Side-chain replacements in a minibinder against an AraC effector-binding domain

The target is an AraC effector-binding domain-containing protein from Bacillales.

Target sequence: METRTVEVEEFKIKGYGLKGPLSEIPGKWDVLNTELAEKDIVVEESFGLCLAMKDAEIHYIAGIKSNLAERLQNIEEAVVPAGKFIVAKVEGGISGIQSAFNELMKMDGIQLRNSFSFERYIHAEGSDGYEIEVWLPIE

Starting binder: NNFDSFPAQRLALVLFLDFLEVALAFIAENGGRPTNDEIYEELERRFDEIVGNEADIRSWARAIGATPEEVIEIARRAMEAAYRQVLKERAAAQ

Modelled complex:
Amino acid sequence: METRTVEVEEFKIKGYGLKGPLSEIPGKWDVLNTELAEKDIVVEESFGLCLAMKDAEIHYIAGIKSNLAERLQNIEEAVVPAGKFIVAKVEGGISGIQSAFNELMKMDGIQLRNSFSFERYIHAEGSDGYEIEVWLPIE
Amino acid sequence: NNFDSFPAQRLALVLFLDFLEVALAFIAENGGRPTNDEIYEELERRFDEIVGNEADIRSWARAIGATPEEVIEIARRAMEAAYRQVLKERAAAQ
């Protein structure tokens, strides 16, 4: 699994939040993508931010950088603190996300920060699909 | 004490999904016949395989800033949660 280490400054995400079953996550993405299309908001990246996880329940935001979300309504905001992340490209699409997090957590020398993990979806110009990254906060 | 930290929550989710996958595969491999007790017994039997050996447990402990005992407790809670999720899904499918 190919990884990289990235240091980021604090940033803010706004989007549609879920406190509920993991199975409801796709519905939040549907809401976000519909709103972006209706308002003609074009983004190169979007985020699935995990704010809390317990058993089959999650607090999750499907969102975009806050500065691009000014015209969205009834949204939730979260702040991703500055710090270091280990990042992996996800193979196999969405079904590979949890496997990628698992593999990162098992790497030698990993020590996680008490901060949020997230998925980053990247839509490159001239590409028909999107790439997925998982971002794990580390010391 | 650190079961509510984001690192602990991330480990718990990873293990929950692993246990859930094992339980669902066990049910499928046996034609949907296993009793609830047999599913639980299979998860217990596979616990060490899923969570890993003593070295793996120490590595997880280091990664999340916890003790080995805390990792084992996180894993046990994840197993119990996966079991309850399977029972909920089986009941809903009837």

All structures and outcomes here are computed predictions, untested by experiment.

Would S to T at position 5, in a binder loop, be a predicted gain or loss for binding?

Result: Neither one. Serine and threonine, both small and polar, only graze the target's N114. The starting binder remains the incumbent, the design to beat.

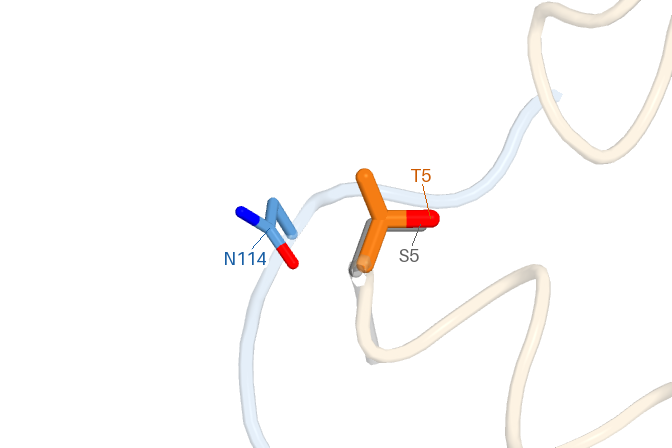
S to T at position 5 beside target N114, with the old side chain gray, the new one orange and the target blue. In every panel, a dashed line is a polar contact in that particular model; the text goes by what most predictions agree on, which may be fewer bonds.

Would R to A at position 10, L to M at 13 and F to W at 16, all in the binder's first helix, be a step backward?

Result: No, a large predicted step forward, and this candidate becomes the incumbent. Alanine gives up arginine's hydrogen bonds to target Q98 and S117. Methionine keeps leucine's contact with target M53 and also reaches C50, while tryptophan lies against L22, M53 and A56 instead of D55 and A56. Better hydrophobic packing may be responsible, but this comparison cannot apportion the credit.

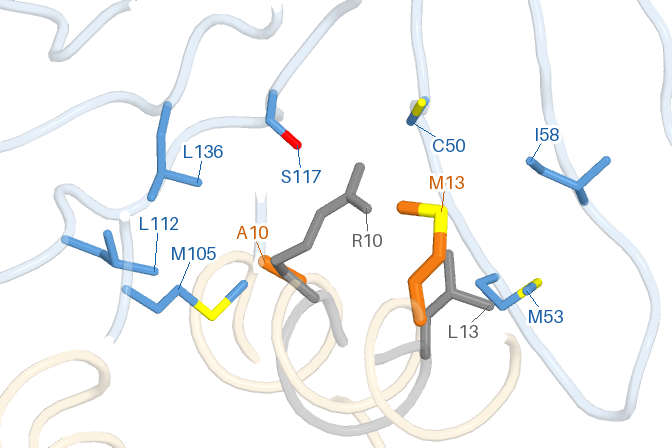
R to A at position 10 and L to M at 13, with target C50, M53, M105 and S117.

If L to F at position 11 and W to Y at 60 went into the binder's first and third helices, would the complex be more or less stable?

Result: Less stable, by prediction, so neither is kept. Phenylalanine meets target M105 as leucine does. Tyrosine retains the hydrogen bond to target N102 and the contact with K106, but rests on M105 instead of N102. Such similar contacts do not explain the loss.

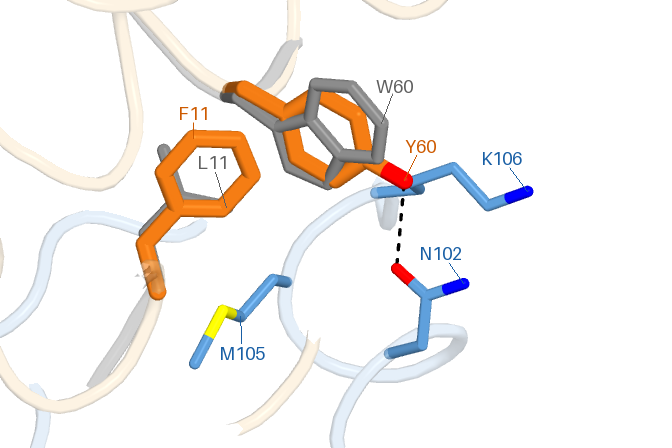
L to F at position 11 and W to Y at 60, with target N102, M105 and K106.

Which label suits A to E at position 10, V to A at 22 and S to A at 59: beneficial, detrimental or neutral?

Result: Neutral in the prediction, and the incumbent stays. Glutamate reaches target F101, M105 and L136 and hydrogen-bonds to S117, though the cost of burying a charge may offset this. Binder position 22 has no lasting target contact, and 59 leans on target K106 either way.

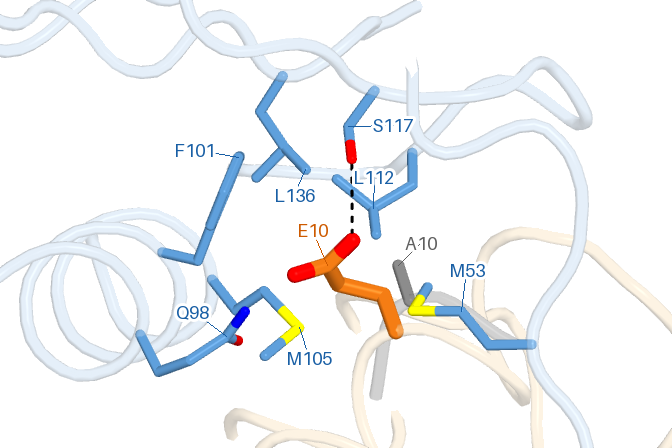
A to E at position 10, among target F101, M105, S117 and L136.

Which binds more strongly, the incumbent or a candidate with W to F at position 16?

Result: The candidate is predicted to be stronger and takes over. Both rings lie against target L22, M53 and A56, and binder M13 now also meets target F101. The smaller ring may fit this hydrophobic patch more comfortably.

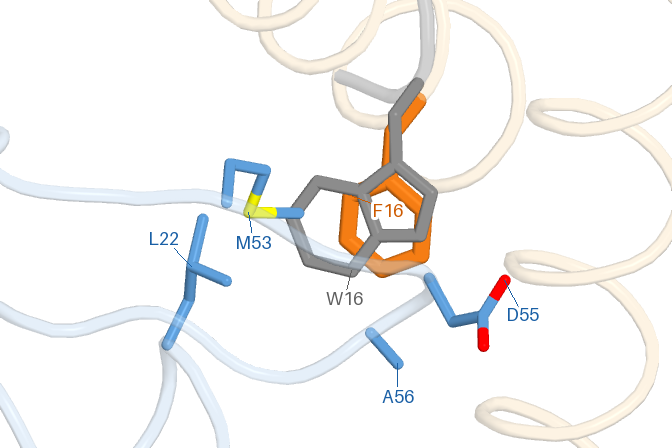
W to F at position 16, against target L22, M53 and A56.

Would V to R at position 14, I to V at 64 and A to R at 81 be a gain or a loss for binding?

Result: A large predicted loss. Arginine at 14 adds a hydrogen bond to target Q98 but abandons valine's packing against N102 and M105. In the fourth helix, arginine at 81 loses alanine's close fit to target D55, while position 64 stays peripheral. Either arginine may be too bulky, and nothing is carried forward.

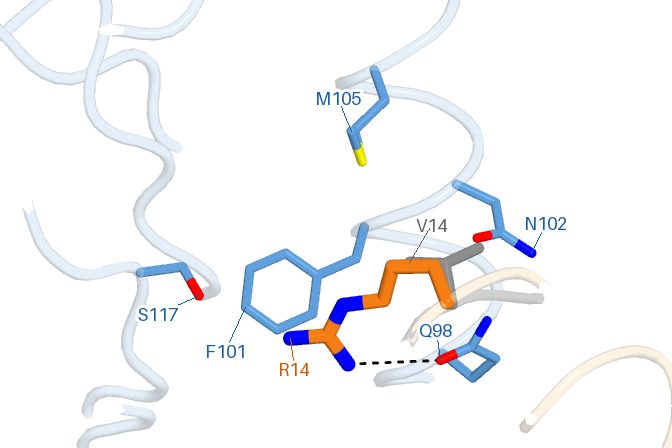
V to R at position 14, near target Q98, F101, N102 and M105.

Would F to R at position 6 and L to E at 24, both in the first helix, set the binder back?

Result: Yes, predicted binding worsens greatly. Arginine preserves the contacts with target N114, S115 and F116 and adds a hydrogen bond to the L51 backbone, but binder M13 and V14 lose their hold on target F101 and Q98. Position 24 is outside the interface, where a new charge might disturb the binder's own fold. The cause is unresolved.

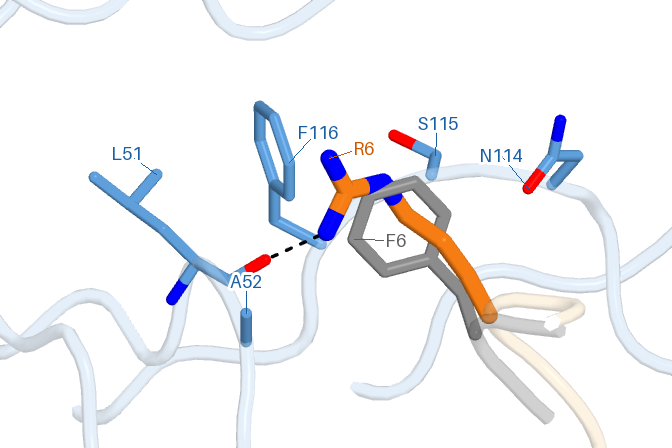
F to R at position 6, beside target L51, N114, S115 and F116.

With D to E at position 4, A to W at 10 and A to M at 63, would the complex be more or less stable?

Result: Far less stable in the model. The binder shifts, placing tryptophan against the target's C50, Y60 and F101, with a hydrogen bond to E119. Position 63, in the third helix, loses its backbone hydrogen bond to target L112 and meets M53 instead. Loop position 4 stays out of contact. The original pose probably cannot accommodate the added bulk.

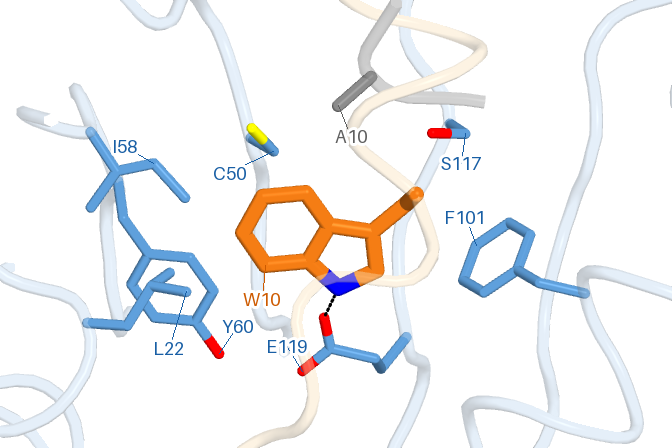
A to W at position 10, with the old binder laid onto the new pose, near target C50, Y60, F101 and E119.

Is A to R at position 10, on its own, beneficial, detrimental or neutral?

Result: Neutral for predicted binding, so it is not adopted. Arginine regains its hydrogen bonds to target Q98 and S117, while binder V14 loses its backbone bond to Q98, perhaps an even trade. This candidate differs from the start only by M13, which points to methionine as the source of the earlier gain.

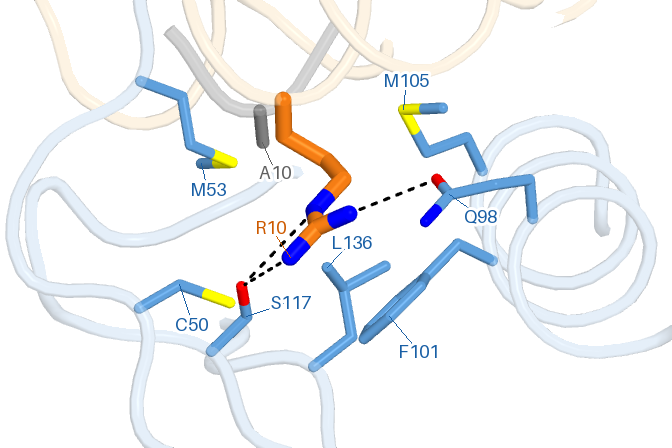
A to R at position 10, among target M53, Q98, F101 and S117.

How does A to R at position 10 with L to T at 17 rank against the incumbent?

Result: The candidate is predicted to bind more strongly and becomes the incumbent. Arginine bonds to target Q98 and S117 and lies along F101, M105, L112 and L136. Threonine, further along the first helix, leaves target L22 but stays against Q98. Since arginine alone is neutral, threonine makes the difference in this setting, possibly because a small polar residue better suits the neighboring glutamine.

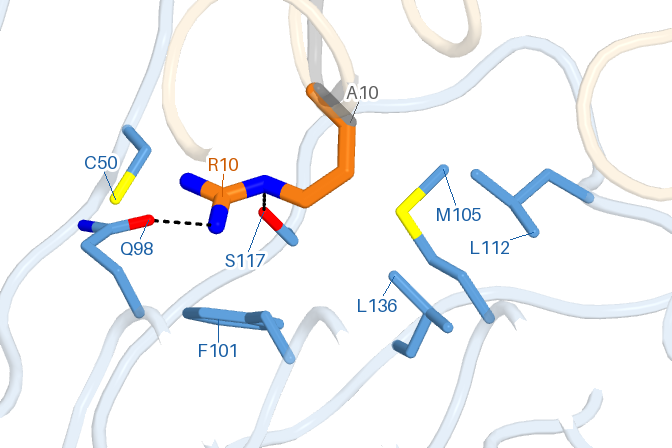
A to R at position 10, with target Q98, M105, L112, S117 and L136.

Would I to L at position 64, in the third helix, bring a gain or a loss?

Result: Neither is predicted. A glancing contact with target M105 gives way to one with L112. Binder R10 and M13 lose some packing, apparently at little cost, and isoleucine stays.

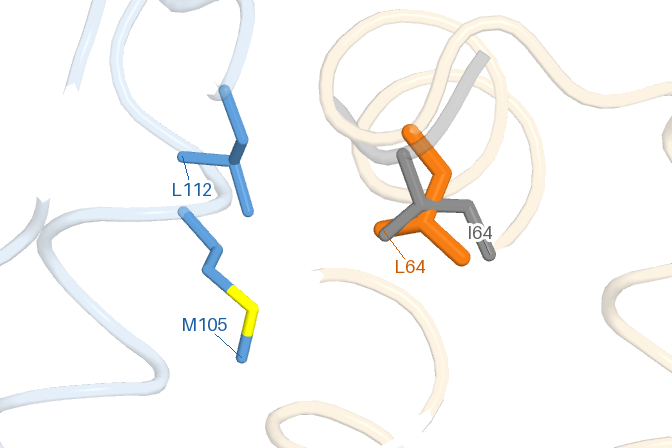
I to L at position 64, near target M105 and L112.

Would F to R at position 16, D to L at 56 and E to Y at 89 be a step backward?

Result: Yes, modelled binding is far worse. Arginine hydrogen-bonds to the target's D55 backbone but forfeits the ring's packing against L22 and M53. Leucine removes the third helix's salt bridge to target K106, and position 89 loses a faint contact with target S23. Uncovering the hydrophobic patch is a plausible cause, though it is not isolated.

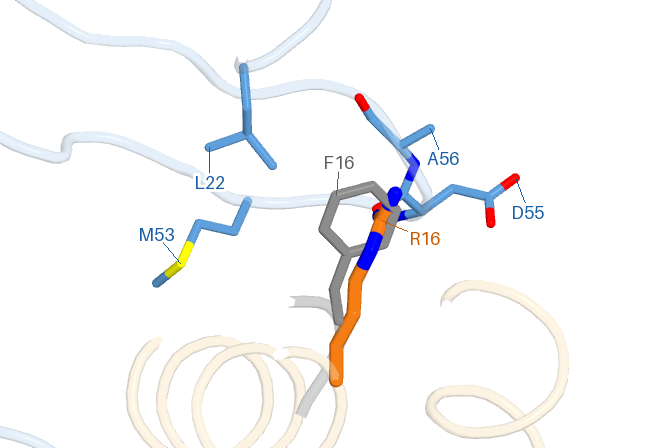
F to R at position 16, beside target L22, M53, D55 and A56.

If R to L at position 62 went into the third helix, would the complex be more or less stable?

Result: Much less stable, as computed. Arginine donates hydrogen bonds to the backbone of target M105, M107 and I110, where a helix runs into a loop. Leucine's side chain cannot do so and merely brushes I110 and Q111. Binder D56 also loses its salt bridge. This lone replacement suggests that R62 is an anchor.

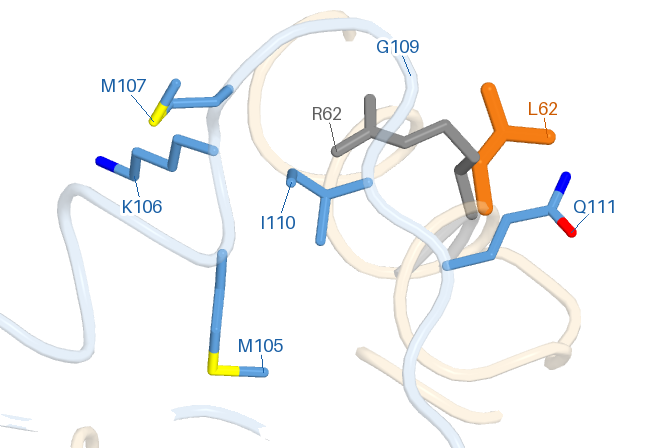
R to L at position 62, near target M105, M107, G109 and I110.

Which label fits F to P at position 6 with A to V at 75: beneficial, detrimental or neutral?

Result: Neutral, by prediction, leaving the incumbent in place. Proline keeps contact with target N114 but gives up the backbone hydrogen bond and the packing against S115 and F116, which therefore seem dispensable. Position 75, in the fourth helix, has no persistent target contact.

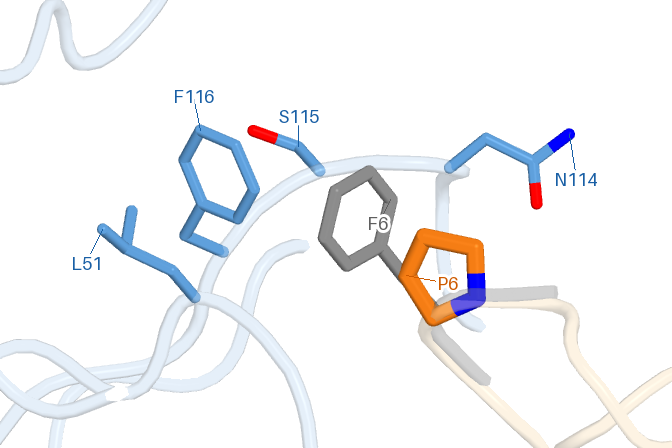
F to P at position 6, beside target N114, S115 and F116.

Which binds more strongly, the incumbent or a candidate with F to L at position 6, M to L at 13 and F to Y at 16?

Result: Neither; they are predicted to be equivalent, and the incumbent stays. Binder L6 and Y16 reproduce the old contacts. L13 keeps target M53 and exchanges C50 and A52 for L22 and Q98. Methionine's advantage over leucine may thus depend on its neighbors.

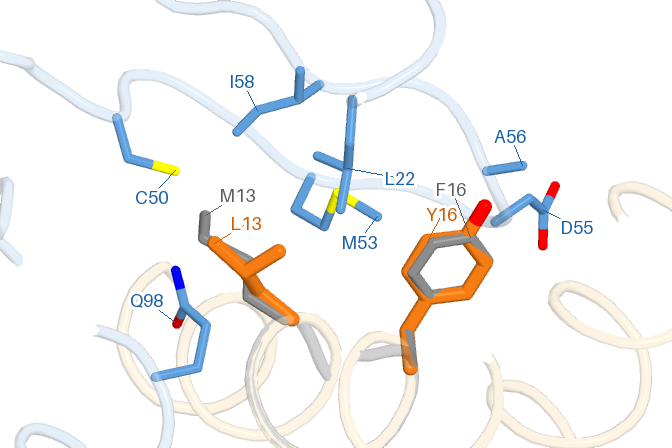
M to L at position 13 and F to Y at 16, with target L22, C50, M53 and Q98.

Would D to A at position 56 be a gain or a loss for binding?

Result: Neither one in the model, so aspartate stays. Alanine cannot form the salt bridge to target K106, but water may compete well for that pairing anyway. Losing it is therefore unlikely to explain the earlier large losses.

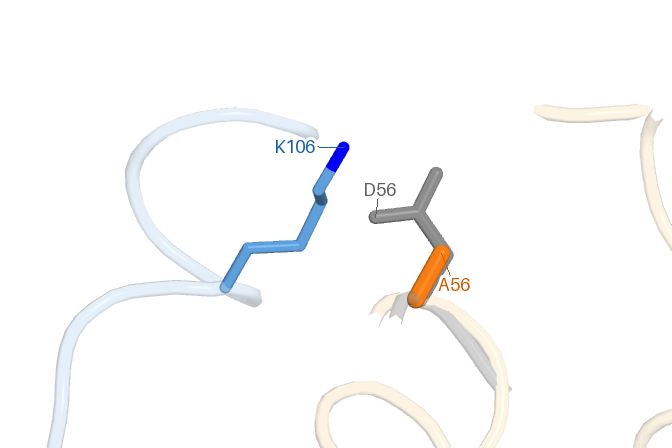
D to A at position 56, beside target K106.

Would R to V at position 10, E to Q at 21 and A to R at 63 set the binder back?

Result: Yes, expected binding falls sharply. Valine keeps some hydrophobic packing but loses the bonds to target Q98 and S117, while glutamine gains one to Q98. The new arginine bonds to target backbone that binder R62 uses in the incumbent. R62 loses its bond to target M105, and binder W60 parts from target N102. Crowding by R63 may contribute, though the effects cannot be separated.

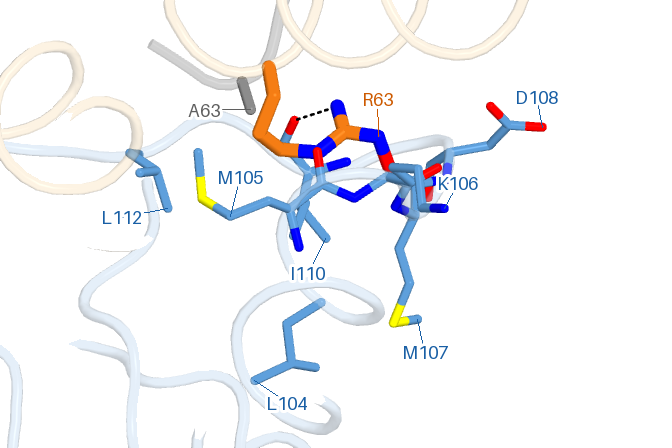
A to R at position 63, near target M105, K106, M107 and I110.

With V to Y at position 14 in the first helix, would the complex be more or less stable?

Result: About equally stable in the prediction, so valine stays. Tyrosine still rests on target N102, adds a hydrogen bond to it and reaches Q98. A large side chain evidently fits, so bulk alone at 14 is unlikely to explain the loss in the candidate carrying arginine there.

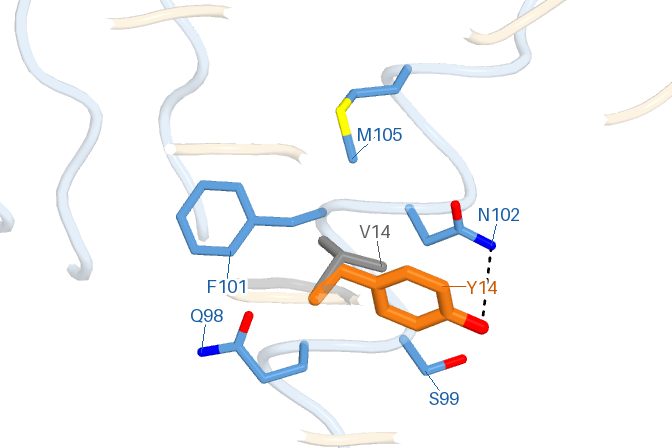
V to Y at position 14, beside target Q98 and N102.

The best design overall carries L to M at position 13 and L to T at 17, and is predicted to bind far better than the start.

Final binder: NNFDSFPAQRLAMVLFTDFLEVALAFIAENGGRPTNDEIYEELERRFDEIVGNEADIRSWARAIGATPEEVIEIARRAMEAAYRQVLKERAAAQ

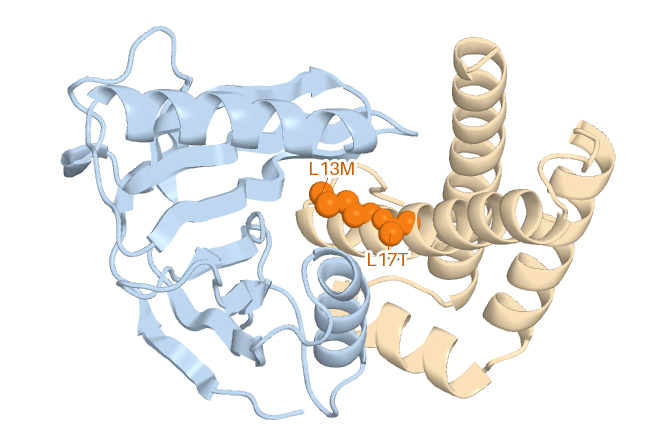
The final complex, with the target pale blue, the binder pale orange and the side chains that differ from the start as orange spheres.

The predictions favor a binder that grips this target with its first and third helices. On the first, they favor a hydrophobic residue at 13 against target M53, with methionine best supported, and small, polar threonine at 17 beside target Q98. Position 16 suits an aromatic ring over target L22, M53 and A56, preferably phenylalanine rather than tryptophan. Arginine fits at 10, although its hydrogen bonds bring no clear gain alone. Position 6 tolerates leucine or proline, and 14 tolerates tyrosine.

On the third helix, the clearest predicted need is arginine at 62 to bond with the target's backbone, while the salt bridge from 56 is optional. The predictions also favor keeping W60 and avoiding bulk at 63, tryptophan at 10 and arginine at 6, 14 or 16, though each of these cautions rests on candidates with several replacements.